# Reading an antibody interface on a bacterial pyrophosphokinase

The target is 2-amino-4-hydroxy-6-hydroxymethyldihydropteridine pyrophosphokinase from Verrucomicrobiae.

Target sequence: MTTYLALGSNLGDRLENLREARRRLQRLAQSEIASAALYETDPVDCPAGSPPFLNTVVAFETGLAPLALLRETQQIESDLGRAAREARAVNAPRPVDLDLLVCGDQVQDSAELTLPHPRLHERRFVLAPLRDLAPALVPPTHANPVSILLEICPSPETPPVRIAEQW

Starting antibody, heavy and light variable domains: VH: QVQLQESGPGLVKPSETLSLTCSVSGGSIIGYDWTWIRQPPGKGLEWVGYILSSGRANYNPSLKSRITISVAPSKNHFSLELTSMTAADTAVYYCARLPGPDEDDRGYWGQGTLVTVSS VL: DIVMTQSPVSLPVTPGEPASISCNSSQSLLYSDGYNYLDWYLQKPGQSPKLMIYLASKRAFGVPDRFSGSGSGTDFTLKISRVEAEDVGVYYCMQRVQRNVTFGPGTRVDIK

Every structure and every binding outcome described here is inferred by computation; none has been observed in an experiment.

## The third light-chain loop

The first variant carries light-chain R99→L, in CDR-L3 (residues are numbered sequentially along each chain). With R99→L in place, predicted binding falls. In the parent, the arginine rests against target P43, and its side chain hydrogen-bonds to the backbone of target S50. The leucine that replaces it has no reliably modelled position, so its contacts cannot be read. A plausible inference is that the polar link to S50 matters, since leucine's side chain cannot form hydrogen bonds. The parent keeps R99.

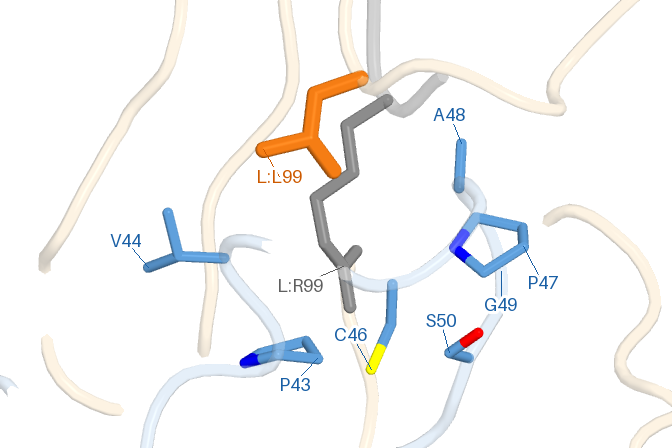
Light-chain R99→L, with the old side chain in gray, the new one in orange and target residues, including P43 and S50, in blue. These views use one predicted model apiece and draw its polar contacts as dashes; the text counts only contacts that most of the models share.

## The first and second heavy-chain loops

The next variant changes heavy-chain D33→S, in CDR-H1. Binding-wise, the D33→S variant is predicted to be improved. The aspartate only grazes target A48 and G49, while the serine settles against G49. Other contacts move too. Heavy-chain Y50 now lies against A48, heavy-chain D105 forms a salt bridge with target R14, and light-chain Q98 pairs with A48 backbone to backbone. In exchange, heavy-chain I30 leaves I163, heavy-chain P101 leaves P51, and light-chain R96 loses its packing on A48. The likely reason is that a small, uncharged side chain suits this glycine and alanine surface better than a charged one. S33 is carried forward, and this variant becomes the parent.

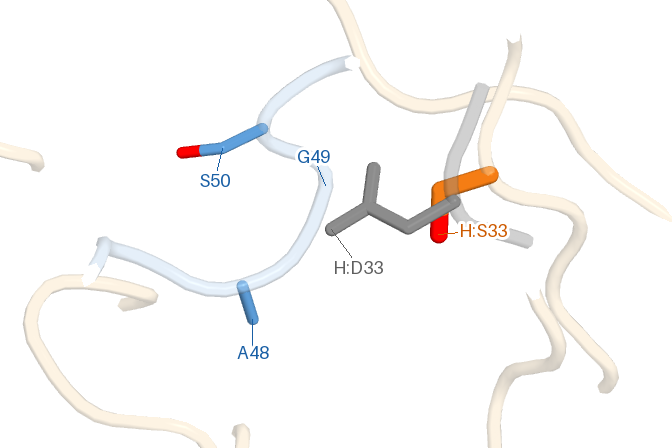
Heavy-chain D33→S beside target A48, G49 and S50.

Heavy-chain G31→T comes next, one step from the tip of the same loop's contact with R14. Honestly, the G31→T mutant looks like a step backward in predicted binding. G31 makes only light contact with target R14, P51, P52 and L54. T31 gains a hydrogen bond from its own backbone to R14, yet the wider interface loses charged contacts: heavy-chain D102 gives up both its side-chain hydrogen bond to the backbone of G12 and its salt bridge with target R88, and heavy-chain D104 loses its salt bridge with R88 as well. Those losses may outweigh the single gain. G31 stays.

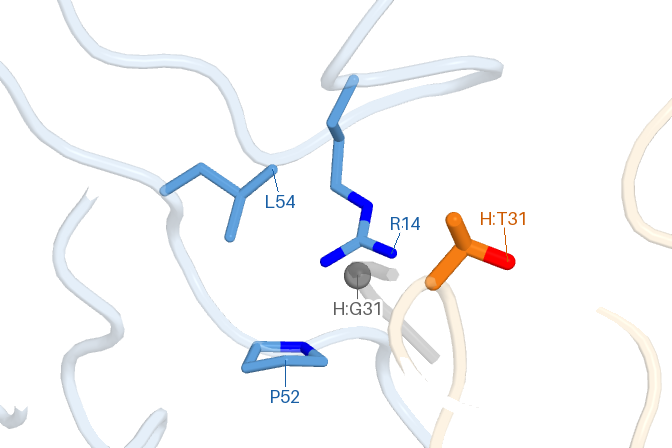
Heavy-chain G31→T beside target R14, P52 and L54.

The following variant moves to CDR-H2 with heavy-chain S54→K. Per the modelling, S54→K appears to compromise binding, and by a large margin. In the parent, S54 is tied to target E40 twice, once through its backbone and once through its side chain, and it also lies against E40 and V161. The lysine has no dependable modelled position. Charge alone would not predict this result, because lysine and glutamate attract each other. The better inference is one of size: a long side chain may not fit where a small serine does. S54 stays.

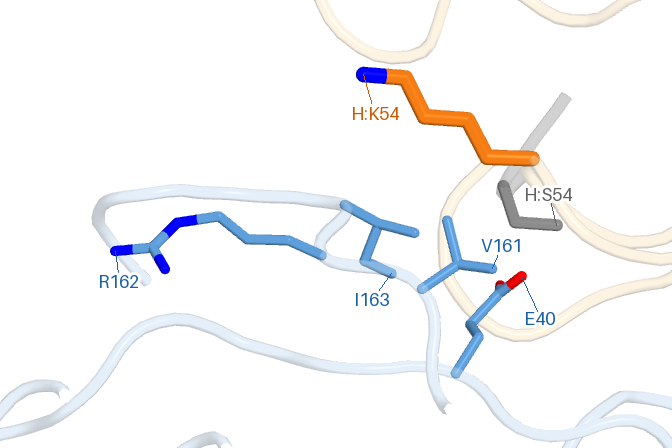
Heavy-chain S54→K beside target E40, V161, R162 and I163.

Attention returns to position 33, now a serine, with heavy-chain S33→R. Introduce S33→R and what you get is a predicted decline in binding. The serine's packing on G49 gives way to a seemingly richer set of contacts. The arginine forms a salt bridge with target D42, hydrogen-bonds through its side chain to the backbones of A48 and S50, and packs against A48. Heavy-chain L52 also comes to rest on E40. Elsewhere, heavy-chain R56 leaves D42 and the salt bridge between heavy-chain D104 and R88 is lost. The local contacts do not explain the decline; the losses farther away may contribute. S33 stays.

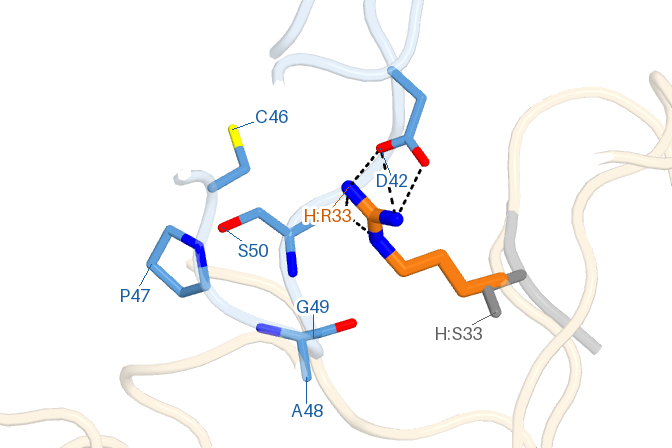
Heavy-chain S33→R beside target residues including D42, A48, G49 and S50.

The next variant swaps one hydrophobic side chain for another, heavy-chain L52→F in CDR-H2. With L52→F in place, predicted binding stays about level. L52 packs against target D42, whereas F52 turns to P43 and P52. Around it, heavy-chain I30 regains I163 and light-chain R96 regains A48. Against that, S33 leaves G49, the side chain of R56 loses a hydrogen bond to the backbone of P159, and light-chain Q98 loses its backbone pairing with A48. The simplest inference is that both side chains supply a sizeable nonpolar surface, with gains and losses roughly cancelling. The parent keeps L52.

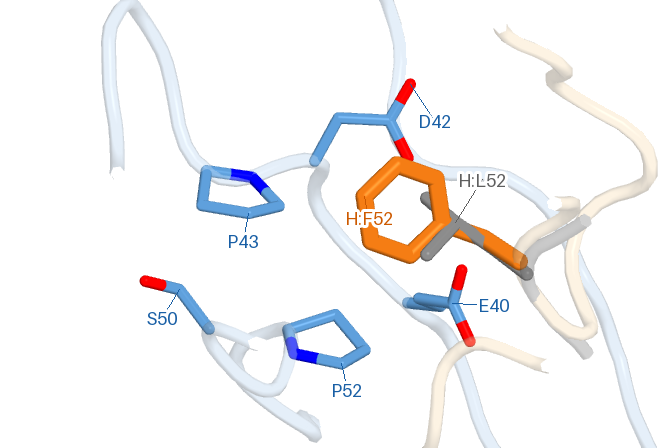
Heavy-chain L52→F beside target E40, D42, P43, S50 and P52.

Heavy-chain Y32→W follows, back in CDR-H1. Binding-wise, the Y32→W variant is predicted to be improved. Y32 skims target G12, D13, R14 and P52 without settling on any of them, while W32 packs firmly against G12 and P51. The gain comes despite a cost, since heavy-chain D102 loses both its hydrogen bond to the G12 backbone and its salt bridge with R88. Tryptophan's larger aromatic surface probably suits a patch built from glycine and proline. W32 is carried forward alongside S33, and this variant is the new parent.

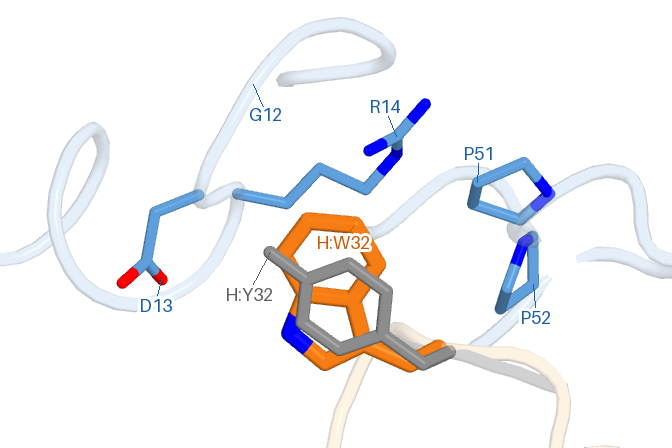
Heavy-chain Y32→W beside target G12, D13, R14, P51 and P52.

## The third and first heavy-chain loops

The next variant enters CDR-H3 with heavy-chain G100→T. Honestly, the G100→T mutant looks like an improvement in predicted binding. G100 has no lasting contact with the target, and T100 rests against P51, the same proline that W32 uses. Nearby, L52 now reaches P52 and D102 packs on target L11, while the salt bridge between D105 and R14 disappears. A reasonable inference is that threonine brings a side chain to a place where glycine offers none. T100 joins W32 and S33 in the parent.

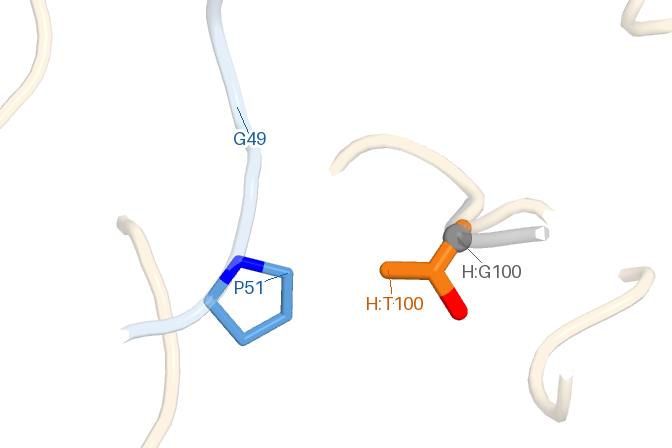
Heavy-chain G100→T beside target G49 and P51.

Heavy-chain S28→E, in CDR-H1, is next. Per the modelling, S28→E appears to be roughly neutral for binding. S28 scarcely meets target L15. E28 packs against L15 and forms a salt bridge with target R19, and I30 gains contact with I163. These additions would suggest a benefit, so the contacts do not explain the flat result. One possibility is that the new charge pair is offset by the cost of removing water from both partners. S28 stays.

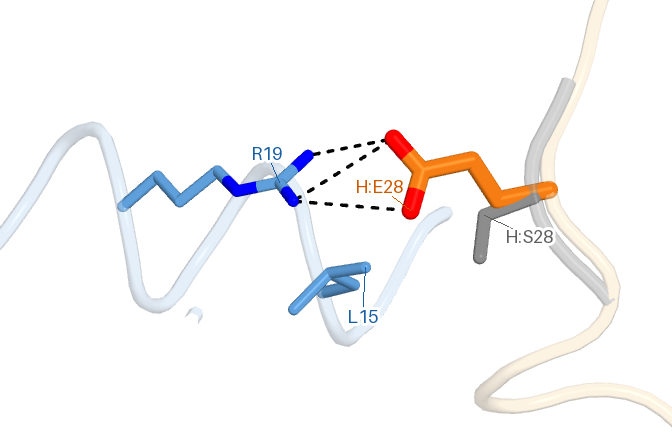
Heavy-chain S28→E beside target L15 and R19.

Two positions along the loop, the next variant carries heavy-chain I30→G. Introduce I30→G and what you get is a large predicted decline in binding. I30 packs on target L15; G30 has no lasting contact, and the whole antibody settles differently on the target. In the shifted arrangement, W32 loses G12 and D13, and L52 trades P52 for P43. New contacts do form, with S54 hydrogen-bonding to D42 and P101 resting on P93, but they do not rescue the prediction. The inference is that the isoleucine's nonpolar side chain helps hold the antibody in place. I30 stays.

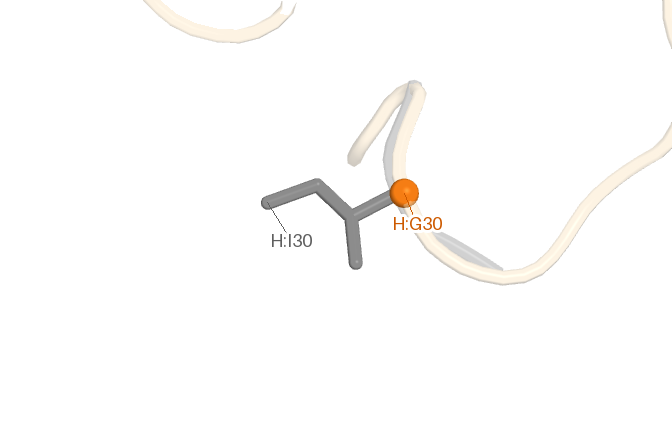
Heavy-chain I30→G, with the old binder laid onto the new pose; no target residue is close enough to be drawn.

Heavy-chain E103→D, in CDR-H3, shortens an acidic side chain while keeping its charge. With E103→D in place, predicted binding stays about level. E103 packs on target G12. D103 does the same and adds a side-chain hydrogen bond to the G12 backbone. Because charge and general contact are preserved, a small effect is unsurprising, though the extra bond brings no visible benefit. E103 stays.

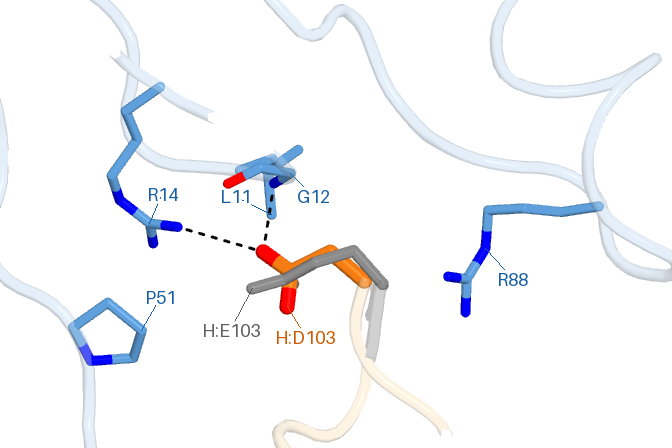
Heavy-chain E103→D beside target L11, G12, R14, P51 and R88.

## The second heavy-chain loop and its neighbor

The next variant carries heavy-chain S53→Y, in CDR-H2. Binding-wise, the S53→Y variant is predicted to be impaired. S53 hydrogen-bonds to target E40. Y53 packs on I163 instead, and L52 moves into contact with E40. Tyrosine can form hydrogen bonds too, but none to E40 appears in the model, so the lost polar link is the likeliest reason. S53 stays.

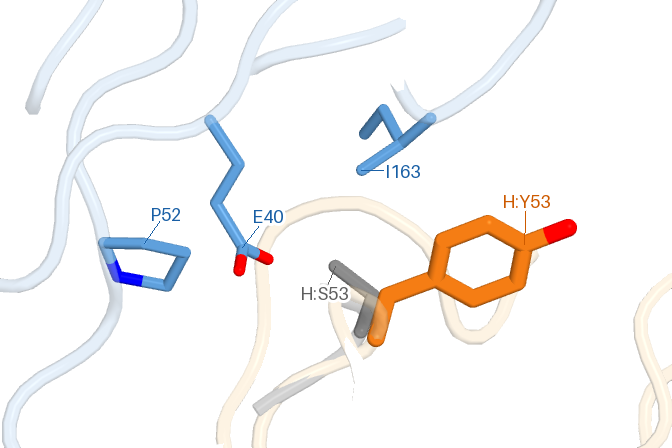
Heavy-chain S53→Y beside target E40, P52 and I163.

Heavy-chain L52→G then removes the side chain at the neighboring position. Honestly, the L52→G mutant looks like a step backward in predicted binding. L52 packs on target D42 and P52, while G52 has only a fleeting contact with E40. I30 picks up L54, which does not make up the difference. The probable reason is the loss of nonpolar surface. L52 stays.

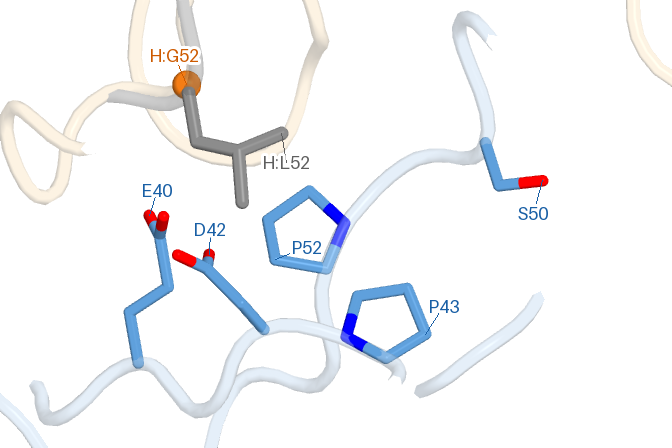
Heavy-chain L52→G beside target E40, D42, P43, S50 and P52.

Position 28 in CDR-H1 is revisited with heavy-chain S28→A. Per the modelling, S28→A appears to be roughly neutral for binding. Serine and alanine alike make only slight contact with target L15, so it is likely that the serine's hydroxyl contributes little here. S28 stays.

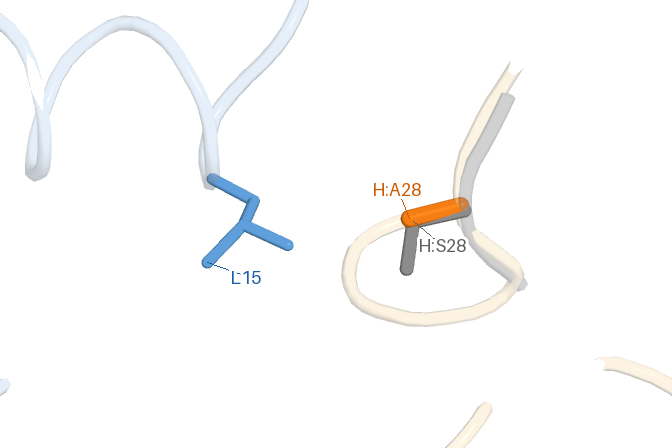
Heavy-chain S28→A beside target L15.

Heavy-chain L52→P tests a different shape in CDR-H2. Introduce L52→P and what you get is a predicted decline in binding. P52 of the heavy chain still packs on the target's own P52, but contact with D42 is gone. Several neighbors gain: S33 hydrogen-bonds to the backbone of S50, Y50 packs on G49, and S54 hydrogen-bonds to D42. Since these gains do not prevent the decline, proline's smaller nonpolar side chain may be a poor substitute for leucine's. L52 stays.

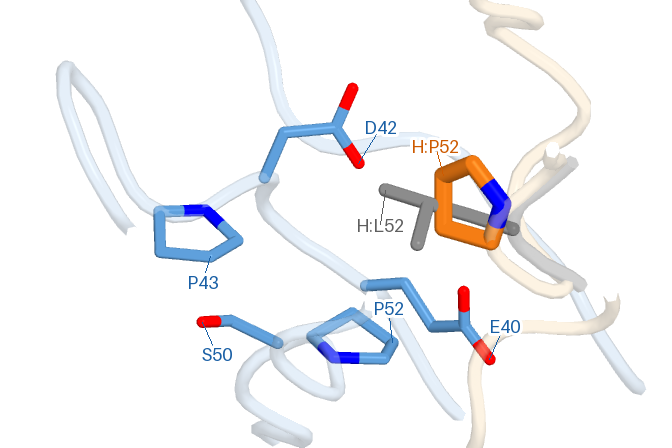
Heavy-chain L52→P beside target E40, D42, P43, S50 and P52.

## The finished antibody

The best design is the parent that carries heavy-chain D33→S, Y32→W and G100→T together. Its binding is predicted to be far better than that of the starting antibody.

Final antibody, heavy and light variable domains: VH: QVQLQESGPGLVKPSETLSLTCSVSGGSIIGWSWTWIRQPPGKGLEWVGYILSSGRANYNPSLKSRITISVAPSKNHFSLELTSMTAADTAVYYCARLPTPDEDDRGYWGQGTLVTVSS VL: DIVMTQSPVSLPVTPGEPASISCNSSQSLLYSDGYNYLDWYLQKPGQSPKLMIYLASKRAFGVPDRFSGSGSGTDFTLKISRVEAEDVGVYYCMQRVQRNVTFGPGTRVDIK

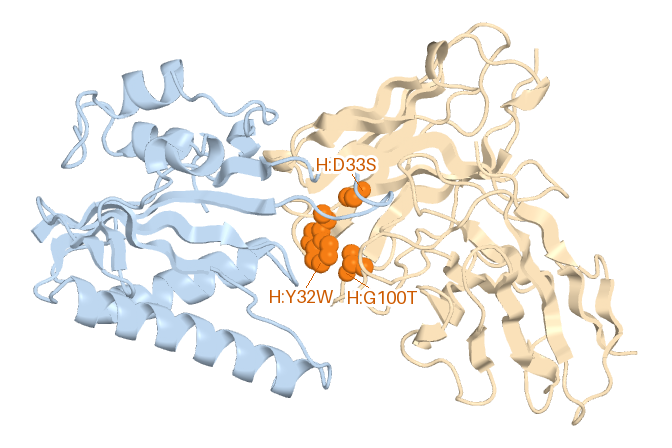
The whole final complex, with the target in pale blue, the binder in pale orange and the changed side chains as orange spheres.

## What this target wants from a binder

The predictions favor a heavy chain that meets the target's glycine and proline surface with well-chosen bulk. At position 32, a broad aromatic is favored, and tryptophan over tyrosine, against G12 and P51. At position 100, threonine is favored over glycine, adding contact with P51. At position 33, close to G49, a small uncharged serine is favored over both aspartate and arginine, even though arginine finds more partners.

Nonpolar anchors matter as well. I30 should keep its side chain, and position 52 favors leucine or phenylalanine over glycine or proline. Near E40, the small polar residues S53 and S54 are best left alone: tyrosine at 53 is predicted to weaken binding, and lysine at 54 to weaken it severely. On the light chain, R99 is favored over leucine, and in the final model it forms a salt bridge with D42.

Positions 28 and 103 look tolerant of the changes tried, so they offer little leverage. G31 is better not replaced by threonine. The salt bridges to R88 deserve caution: they vanish in some weaker variants, but the one from D102 is also lost when Y32→W improves the prediction, so they do not look indispensable. More broadly, a new charged contact is no guarantee of stronger predicted binding here, as S33→R and S28→E both show.